# Side-chain changes in a nanobody against a Scytonemataceae lipoprotein

A binder for this Scytonemataceae lipoprotein, possibly one domain of a larger protein, must fit a mixed surface of strands and loops. Nonpolar groups lie among polar and charged ones, so covering the former risks stripping water from the latter without supplying new partners. All structures and binding effects described here are computed, and none has been tested experimentally.

Target sequence: MVSVKKSLCLNYAIALLYLLTSCSVPYQTVRIKDVRKLENINISKASSQGNIHSISIRGTGKLDGTANIGLIVDGKLYKSEKAHNSINFKWDNDWYSNTAVIRYSPIDVKSGELTIDYRFHN

Starting nanobody (VHH): QVQLVESGGGSAQPGGSLRLSCAVSGSISLIDYVGWFRQAPGKQRELVARIDRVINTTNYADSVKGRFTISRDNGWNTVYLQSNSLKPEDSAVYYCNVKIFDPRRFGVDPYWGQGTQVTVSS

A model of the two together, with the target as the first chain:
Amino acid sequence: MVSVKKSLCLNYAIALLYLLTSCSVPYQTVRIKDVRKLENINISKASSQGNIHSISIRGTGKLDGTANIGLIVDGKLYKSEKAHNSINFKWDNDWYSNTAVIRYSPIDVKSGELTIDYRFHN
Amino acid sequence: QVQLVESGGGSAQPGGSLRLSCAVSGSISLIDYVGWFRQAPGKQRELVARIDRVINTTNYADSVKGRFTISRDNGWNTVYLQSNSLKPEDSAVYYCNVKIFDPRRFGVDPYWGQGTQVTVSS
């Protein structure tokens, strides 16, 4: 389970006394554990967020080889990217669920690093 | 190809039990979902119970919670539905459903059985 860092909007000392109402939830980061193996990554909104209307997902990294990265909804592939060598992709989509699954599926990967950054928007 | 064969259907009295089985055979890559659906005459096919292997959850229709239990063997070769405290409204054709991931195609395909009749006398 990925730890989610809560967003803080601090202006002045008086504002600090009110509360840390999240003005926005920062992007959360998950690193692929082993780029040579299939991995399903379950992500979710922060508990402080209300109704979700969209999602942003960014993948960055480097692979010695090729992999598929997909977004799964109810057991169905919704969106995918073929990732090769230098990885830099971003998805911005309407989204109404509190959760999502990202599937990393290597085709021919010897080594590398891949980081997924995500943010649910209410 | 993948084949699903349901068994265990039949007649029951109110308050009785039936155990449905679904044998899953063929060339199988990775099962993402197993589930049971049902369809009564003149009605839409509806989800009864599902195991989502990707996020490791189990879900039941409200109408069967506490009475029905979905399970599977260790090898995912057989999926079961233990149907207890049966009611006349449980009468329907019950279908086994699986969704299988194919990494070569990077796709998830649904497969359905032919169905088994469950009839609960009124």
């Amino acid at each position: 389970m990925v730890s989610v860092k809560k967003s803080l909007c601090l202006n002045y000392a008086i504002a600090l006394l009110y509360l840390l109402t999240s003005c926005s939830v920062p992007y959360q980061t998950v690193r692929i554990k082993d780029v040579r193996k299939l991995e399903n990554i379950n992500i979710s909104k922060a508990s402080s967020q209300g109704n979700i209307h969209s999602i942003s997902i960014r993948g960055t990294g480097k692979l010695d080889g090729t992999a598929n990265i997909g977004l799964i909804v109810d057991g169905k592939l919704y969106k995918s990217e073929k990732a090769h060598n230098s990885i830099n992709f971003k998805w911005d989509n309407d989204w109404y669920s509190n959760t999502a699954v990202i599937r990393y599926s290597p085709i021919d990967v010897k080594s590398g690093e891949l980081t997924i950054d995500y943010r649910f928007h209410n | 190809q993948v084949q699903l064969v349901e068994s265990g259907g039949g007649s029951a009295q109110p308050g009785g039990s039936l155990r449905l089985s679904c044998a899953v055979s063929g060339s199988i890559s990775l099962i993402d979902y197993v589930g049971w659906f049902r369809q009564a005459p003149g009605k839409q096919r509806e989800l009864v119970a599902r195991i989502d292997r990707v996020i490791n959850t189990t879900n039941y229709a409200d109408s069967v919670k506490g009475r029905f239990t979905i399970s599977r063997d260790n090898g995912w070769n057989t999926v079961y539905l233990q149907s207890n405290s049966l009611k006349p409204e449980d009468s329907a054709v019950y279908y086994c459903n699986v969704k299988i991931f194919d990494p070569r195609r990077f796709g998830v395909d649904p497969y359905w059985g032919q169905g088994t009749q469950v009839t609960v006398s009124s």

Numbering is sequential along each chain and follows no antibody scheme. Each variant is built on and compared with the working design, the best one up to that point.

## 1. Asp32→Glu

With Asp32→Glu in CDR1, the nanobody is predicted to bind far worse. Asp32 forms a salt bridge with target Arg103, whereas the variant has no reliable placement on the target. Glutamate keeps the charge but adds a methylene, which suggests that the pairing depends on reach. Asp32 stays.

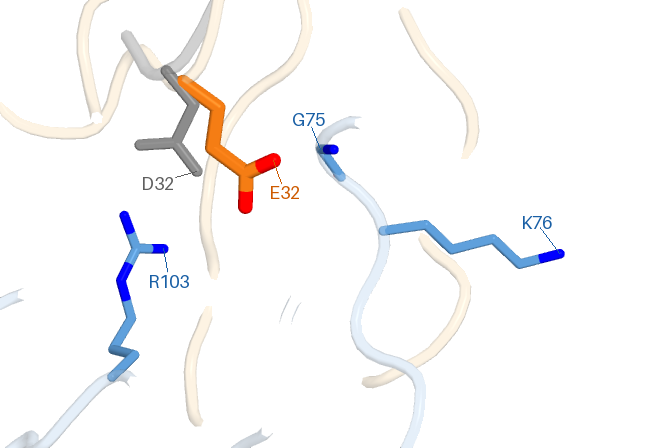
Asp32→Glu on the earlier pose, with the old side chain gray, the new one orange and target Gly75, Lys76 and Arg103 blue. Dashes in these pictures mark polar contacts in a single prediction; the text counts only contacts that most of the models share.

## 2. Phe106→Thr

Phe106→Thr in CDR3 makes the modelled interaction much weaker. The phenyl ring rests against target Asn68, Ile69, Gly70, Leu77, Ser80, Arg103 and Ser105, the broadest contact of any binder residue. Small, polar threonine probably cannot cover this patch, and the complex becomes uncertain. The change is dropped.

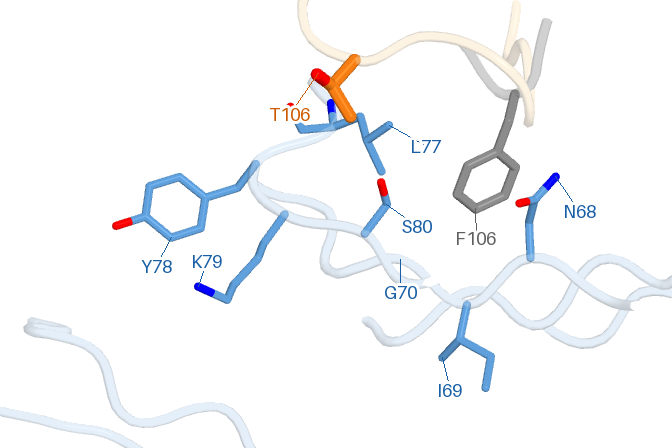
Phe106→Thr on the earlier pose, near target Asn68, Ile69, Gly70, Leu77 and Ser80.

## 3. Phe106→Ala

The Phe106→Ala variant is also predicted to bind far worse. A methyl group replaces the ring against target Gly70 and Leu77, and no dependable pose results. Alanine has no hydroxyl, so lost surface is a likelier common cause than threonine's polarity. Phe106 remains.

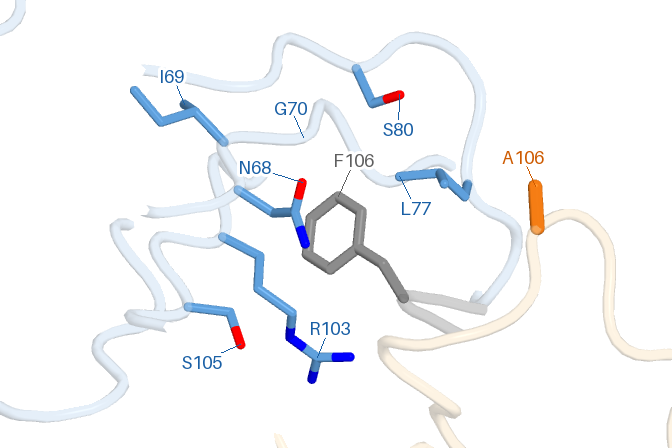
Phe106→Ala on the earlier pose, near target Gly70, Leu77, Ser80 and Arg103.

## 4. Pro103→Val and Phe106→Leu

Together, Pro103→Val and Phe106→Leu weaken the modelled interaction. Binder Pro103 only grazes target Ser105, but its ring may constrain CDR3. Leucine keeps the hydrophobicity of Phe106 without its flat face. The variant's position is unresolved, and either change could be responsible. Neither is kept.

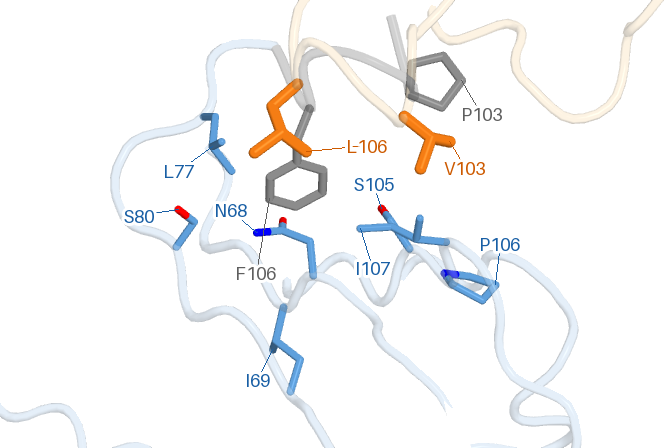
Pro103→Val and Phe106→Leu, with target Asn68, Ile69, Leu77, Ser80 and Ser105.

## 5. Val54→Tyr and Phe101→Trp

Combining Val54→Tyr in CDR2 with Phe101→Trp in CDR3 gives much weaker predicted binding. Binder Val54 lies against target Asn40 and Val101, and binder Phe101 against target Leu38 and Arg103. Both replacements are bulkier and may crowd the interface, but with no settled pose their effects cannot be separated. Both are discarded.

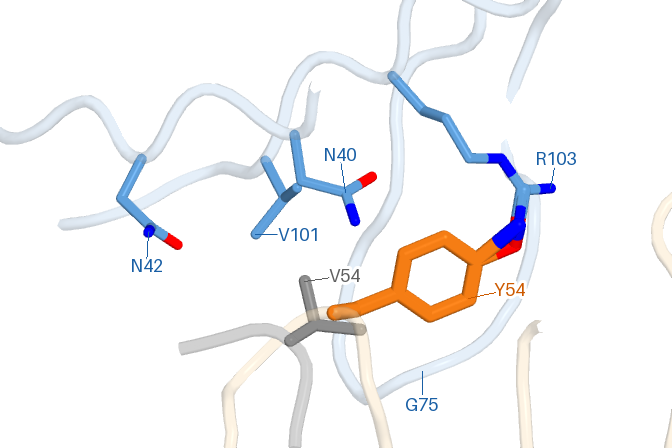
Val54→Tyr, with target Asn40, Asn42, Val101 and Arg103.

## 6. Phe101→Ala

Phe101→Ala alone is predicted to bind far worse. It removes the ring that meets target Leu38 and Arg103, leaving the binding geometry uncertain. An aromatic face suits both leucine and the flat side of arginine, and a methyl group presumably reaches neither well. Phe101 is retained.

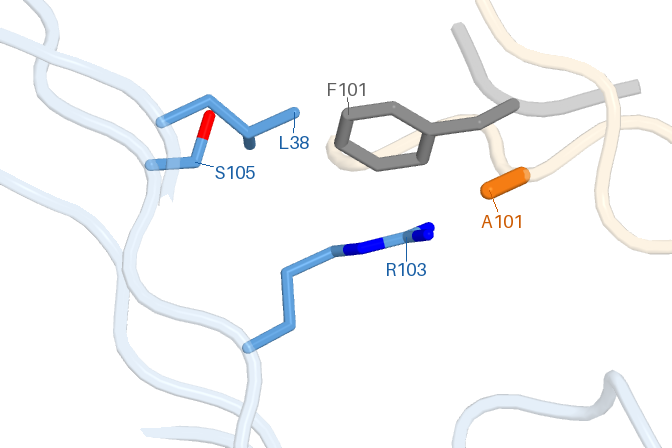
Phe101→Ala on the earlier pose, beside target Leu38, Arg103 and Ser105.

## 7. Phe106→Tyr

The modelled interaction gets much weaker with Phe106→Tyr. Although the ring survives, the variant has no trustworthy fit to the patch around target Gly70 and Leu77. The added hydroxyl may lack room or a hydrogen-bond partner. Taken with the smaller replacements, this suggests a close fit to phenylalanine, which stays.

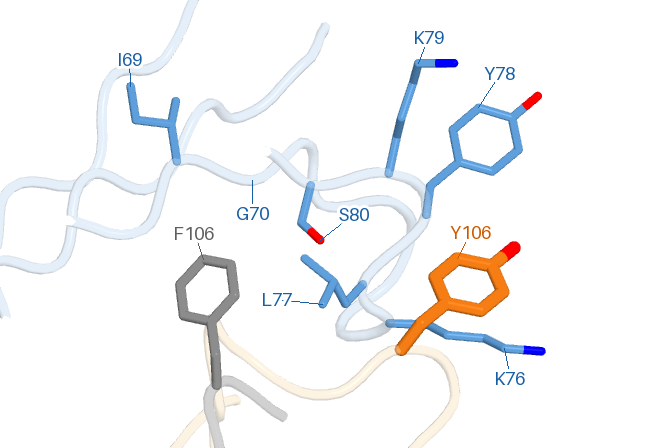
Phe106→Tyr on the earlier pose, near target Ile69, Gly70, Leu77 and Ser80.

## 8. Tyr33→His

Tyr33→His in CDR1 is predicted to bind far worse. Tyr33 lies against target Asp74 and Gly75 and hydrogen-bonds to the Gly75 backbone. Histidine offers a shorter, more polar ring, and the variant finds no clear pose. The old contacts alone do not establish why, and the change is set aside.

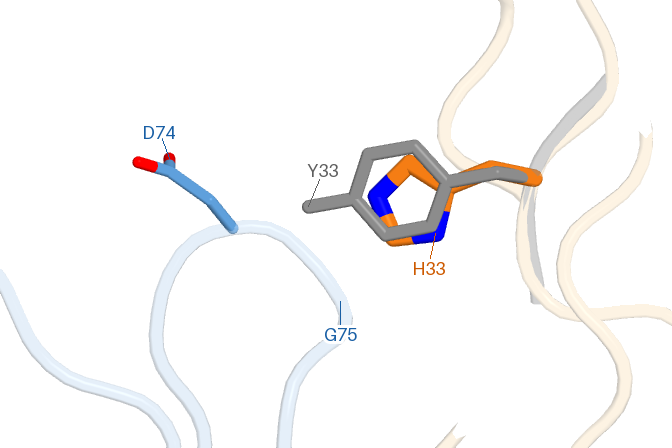
Tyr33→His on the earlier pose, beside target Asp74 and Gly75.

## 9. Tyr33→Asn

With Tyr33→Asn, the modelled interaction gets stronger. Asparagine gives up the hydrogen bond and the contact with target Asp74, only brushing Gly75. Those interactions are therefore dispensable, and their loss cannot by itself explain the histidine result. A compact, nonaromatic residue may sit more easily beside this target loop, though the contacts do not account for the gain. This variant becomes the working design.

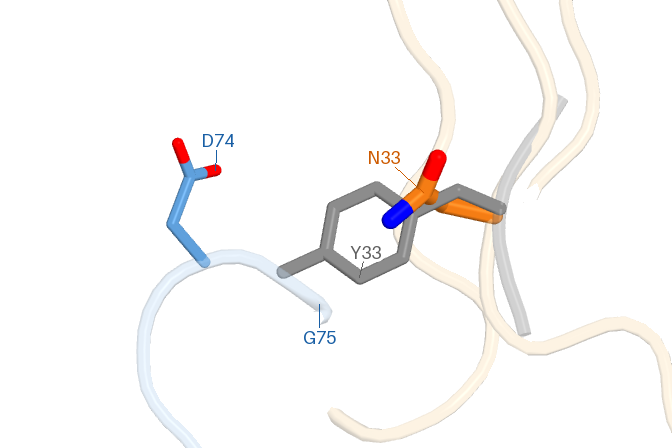
Tyr33→Asn beside target Asp74 and Gly75.

## 10. Pro103→Gln

Predicted binding becomes much weaker with Pro103→Gln. Binder Pro103 makes only marginal contact with target Ser105, yet without it the nanobody cannot be placed reliably. Proline restricts the backbone and may position the nearby binder rings, Phe101 and Phe106. That would also fit the earlier variant containing valine here. Proline stays.

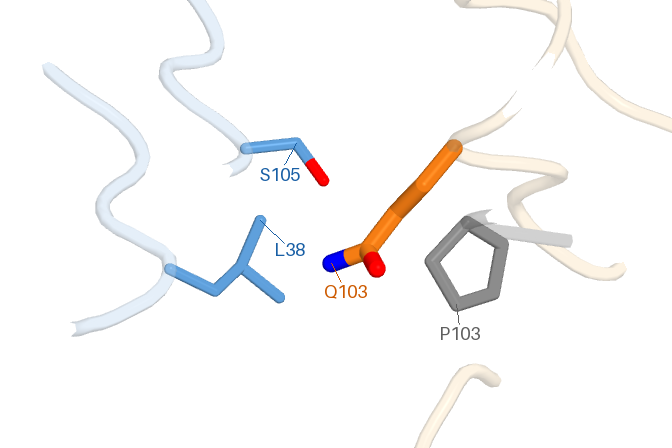
Pro103→Gln on the earlier pose, near target Leu38 and Ser105.

## 11. Phe101→Leu and Phe106→Gly

The variant carrying Phe101→Leu and Phe106→Gly is predicted to bind far worse. Binder Phe101 now meets target Ser105 as well as Leu38 and Arg103, while Phe106 covers its original patch. Removing both rings leaves no convincing complex. Earlier variants suggest that glycine at 106 could suffice for the loss, so leucine at 101 cannot be judged separately. Neither carries forward.

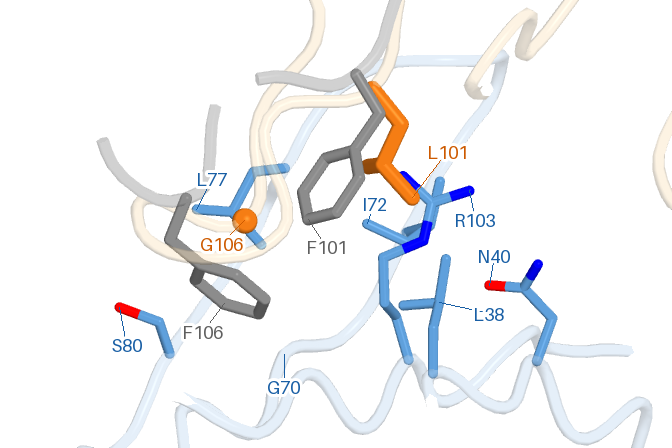
Phe101→Leu and Phe106→Gly on the earlier pose, with target Leu38, Gly70, Leu77 and Arg103.

## 12. Gly107→Glu

Gly107→Glu in CDR3 is predicted to bind better. Glycine has no persistent target contact, and glutamate only skims target Leu77, without forming a salt bridge. Binder Phe101, however, gains contact with Leu77. Replacing flexible glycine may favor a loop shape that seats this ring more fully. Glu107 joins Asn33 in the working design.

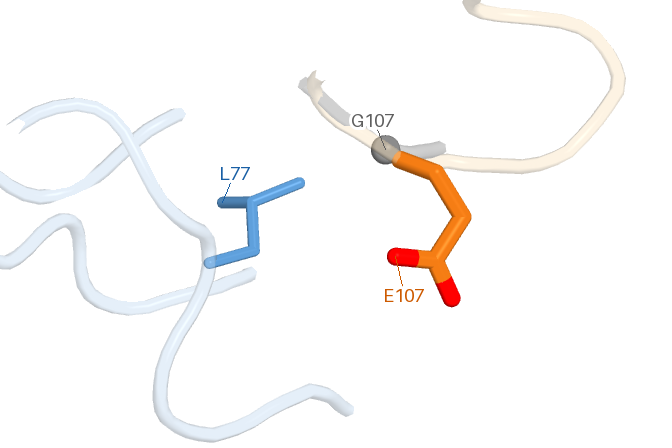
Gly107→Glu beside target Leu77.

## 13. Val54→Ile

Val54→Ile leaves predicted binding essentially unchanged. Both branched, nonpolar side chains lie against target Asn40 and Val101. The extra carbon appears to be tolerated but finds no new partner, and the working design keeps valine.

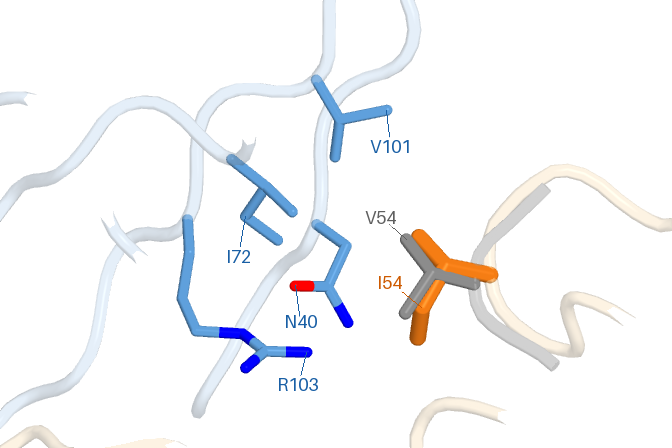
Val54→Ile, with target Asn40, Ile72, Val101 and Arg103.

## 14. Asn33→Ile and Arg105→Lys

Asn33→Ile together with Arg105→Lys strengthens the modelled interaction. Asn33 by now has no lasting target contact, whereas isoleucine lightly meets target Asp74 and Gly75. Binder position 105 stays positive and makes no consistent contact in either form.

Elsewhere, binder Leu30 gains contact with target Leu38, and binder Arg50 forms a salt bridge with target Asp74. Binder Val54 loses target Asn40, and binder Phe106 loses target Arg103. The nanobody may shift slightly, gaining a nonpolar contact and a charge pair that outweigh these losses. Neither change can be credited alone, and both enter the working design.

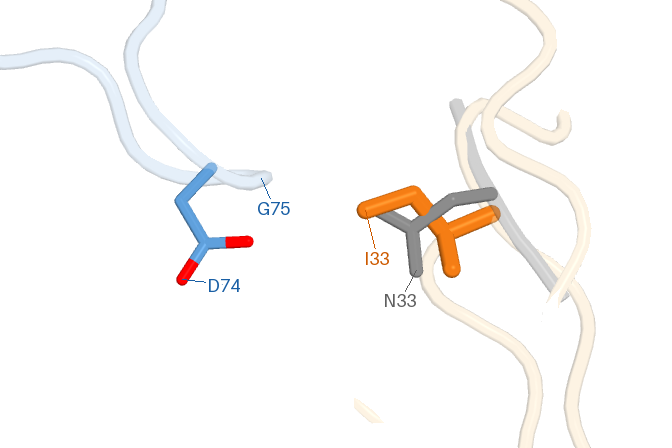
Asn33→Ile beside target Asp74 and Gly75.

## 15. Val54→Tyr and Pro103→Lys

With Val54→Tyr and Pro103→Lys, the nanobody is predicted to bind far worse. Binder Val54 rests on target Val101, and binder Pro103 grazes target Asn68 and Ser105. The variant has no well-defined pose. Tyrosine may be too bulky and lysine may loosen CDR3, but neither is tested alone. Both are rejected.

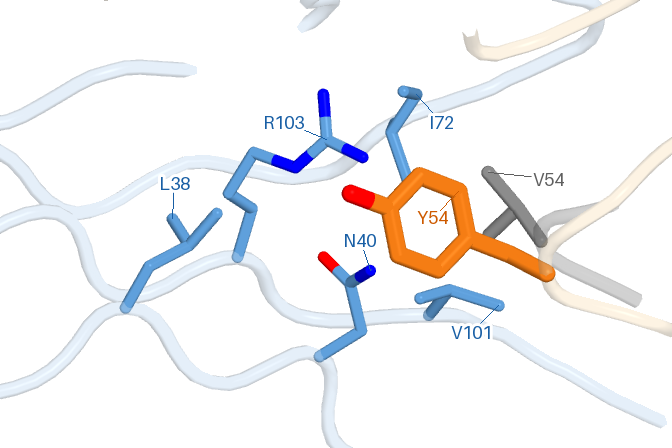
Val54→Tyr on the earlier pose, near target Asn40, Ile72, Val101 and Arg103.

## Final design and interface preferences

Variant 14 is the best overall, differing from the start by Tyr33→Ile, Arg105→Lys and Gly107→Glu. It is predicted to bind far better than the starting nanobody, and its interface is modelled with confidence.

Final sequence: QVQLVESGGGSAQPGGSLRLSCAVSGSISLIDIVGWFRQAPGKQRELVARIDRVINTTNYADSVKGRFTISRDNGWNTVYLQSNSLKPEDSAVYYCNVKIFDPRKFEVDPYWGQGTQVTVSS

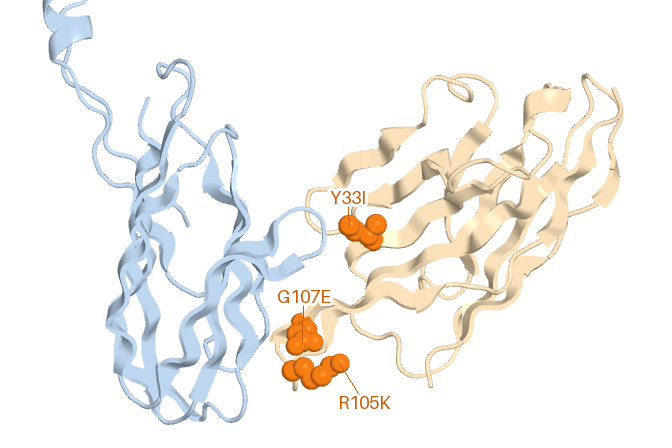
The final complex, with the target pale blue, the binder pale orange and side chains that differ from the start as orange spheres.

The predictions favor two phenylalanines in CDR3. Binder Phe106 covers target Asn68, Ile69, Gly70, Leu77, Ser80 and Ser105, while binder Phe101 meets target Leu38, Leu77, Arg103 and Ser105. Salt bridges join binder Asp32 to target Arg103 and binder Arg50 to target Asp74. Binder Leu30, Val54 and Val108 add aliphatic contacts with target Leu38, Val101 and Gly75, respectively, although positions 30, 50 and 108 are never varied.

Elsewhere on the binder, the models favor proline at 103, glutamate over glycine at 107, valine or isoleucine at 54, and a compact, nonaromatic residue at 33. They disfavor shrinking either phenylalanine, adding a hydroxyl to Phe106, lengthening Asp32, replacing Pro103 or placing histidine at 33. Tyrosine at 54 also looks unfavorable, although it appears only alongside other changes.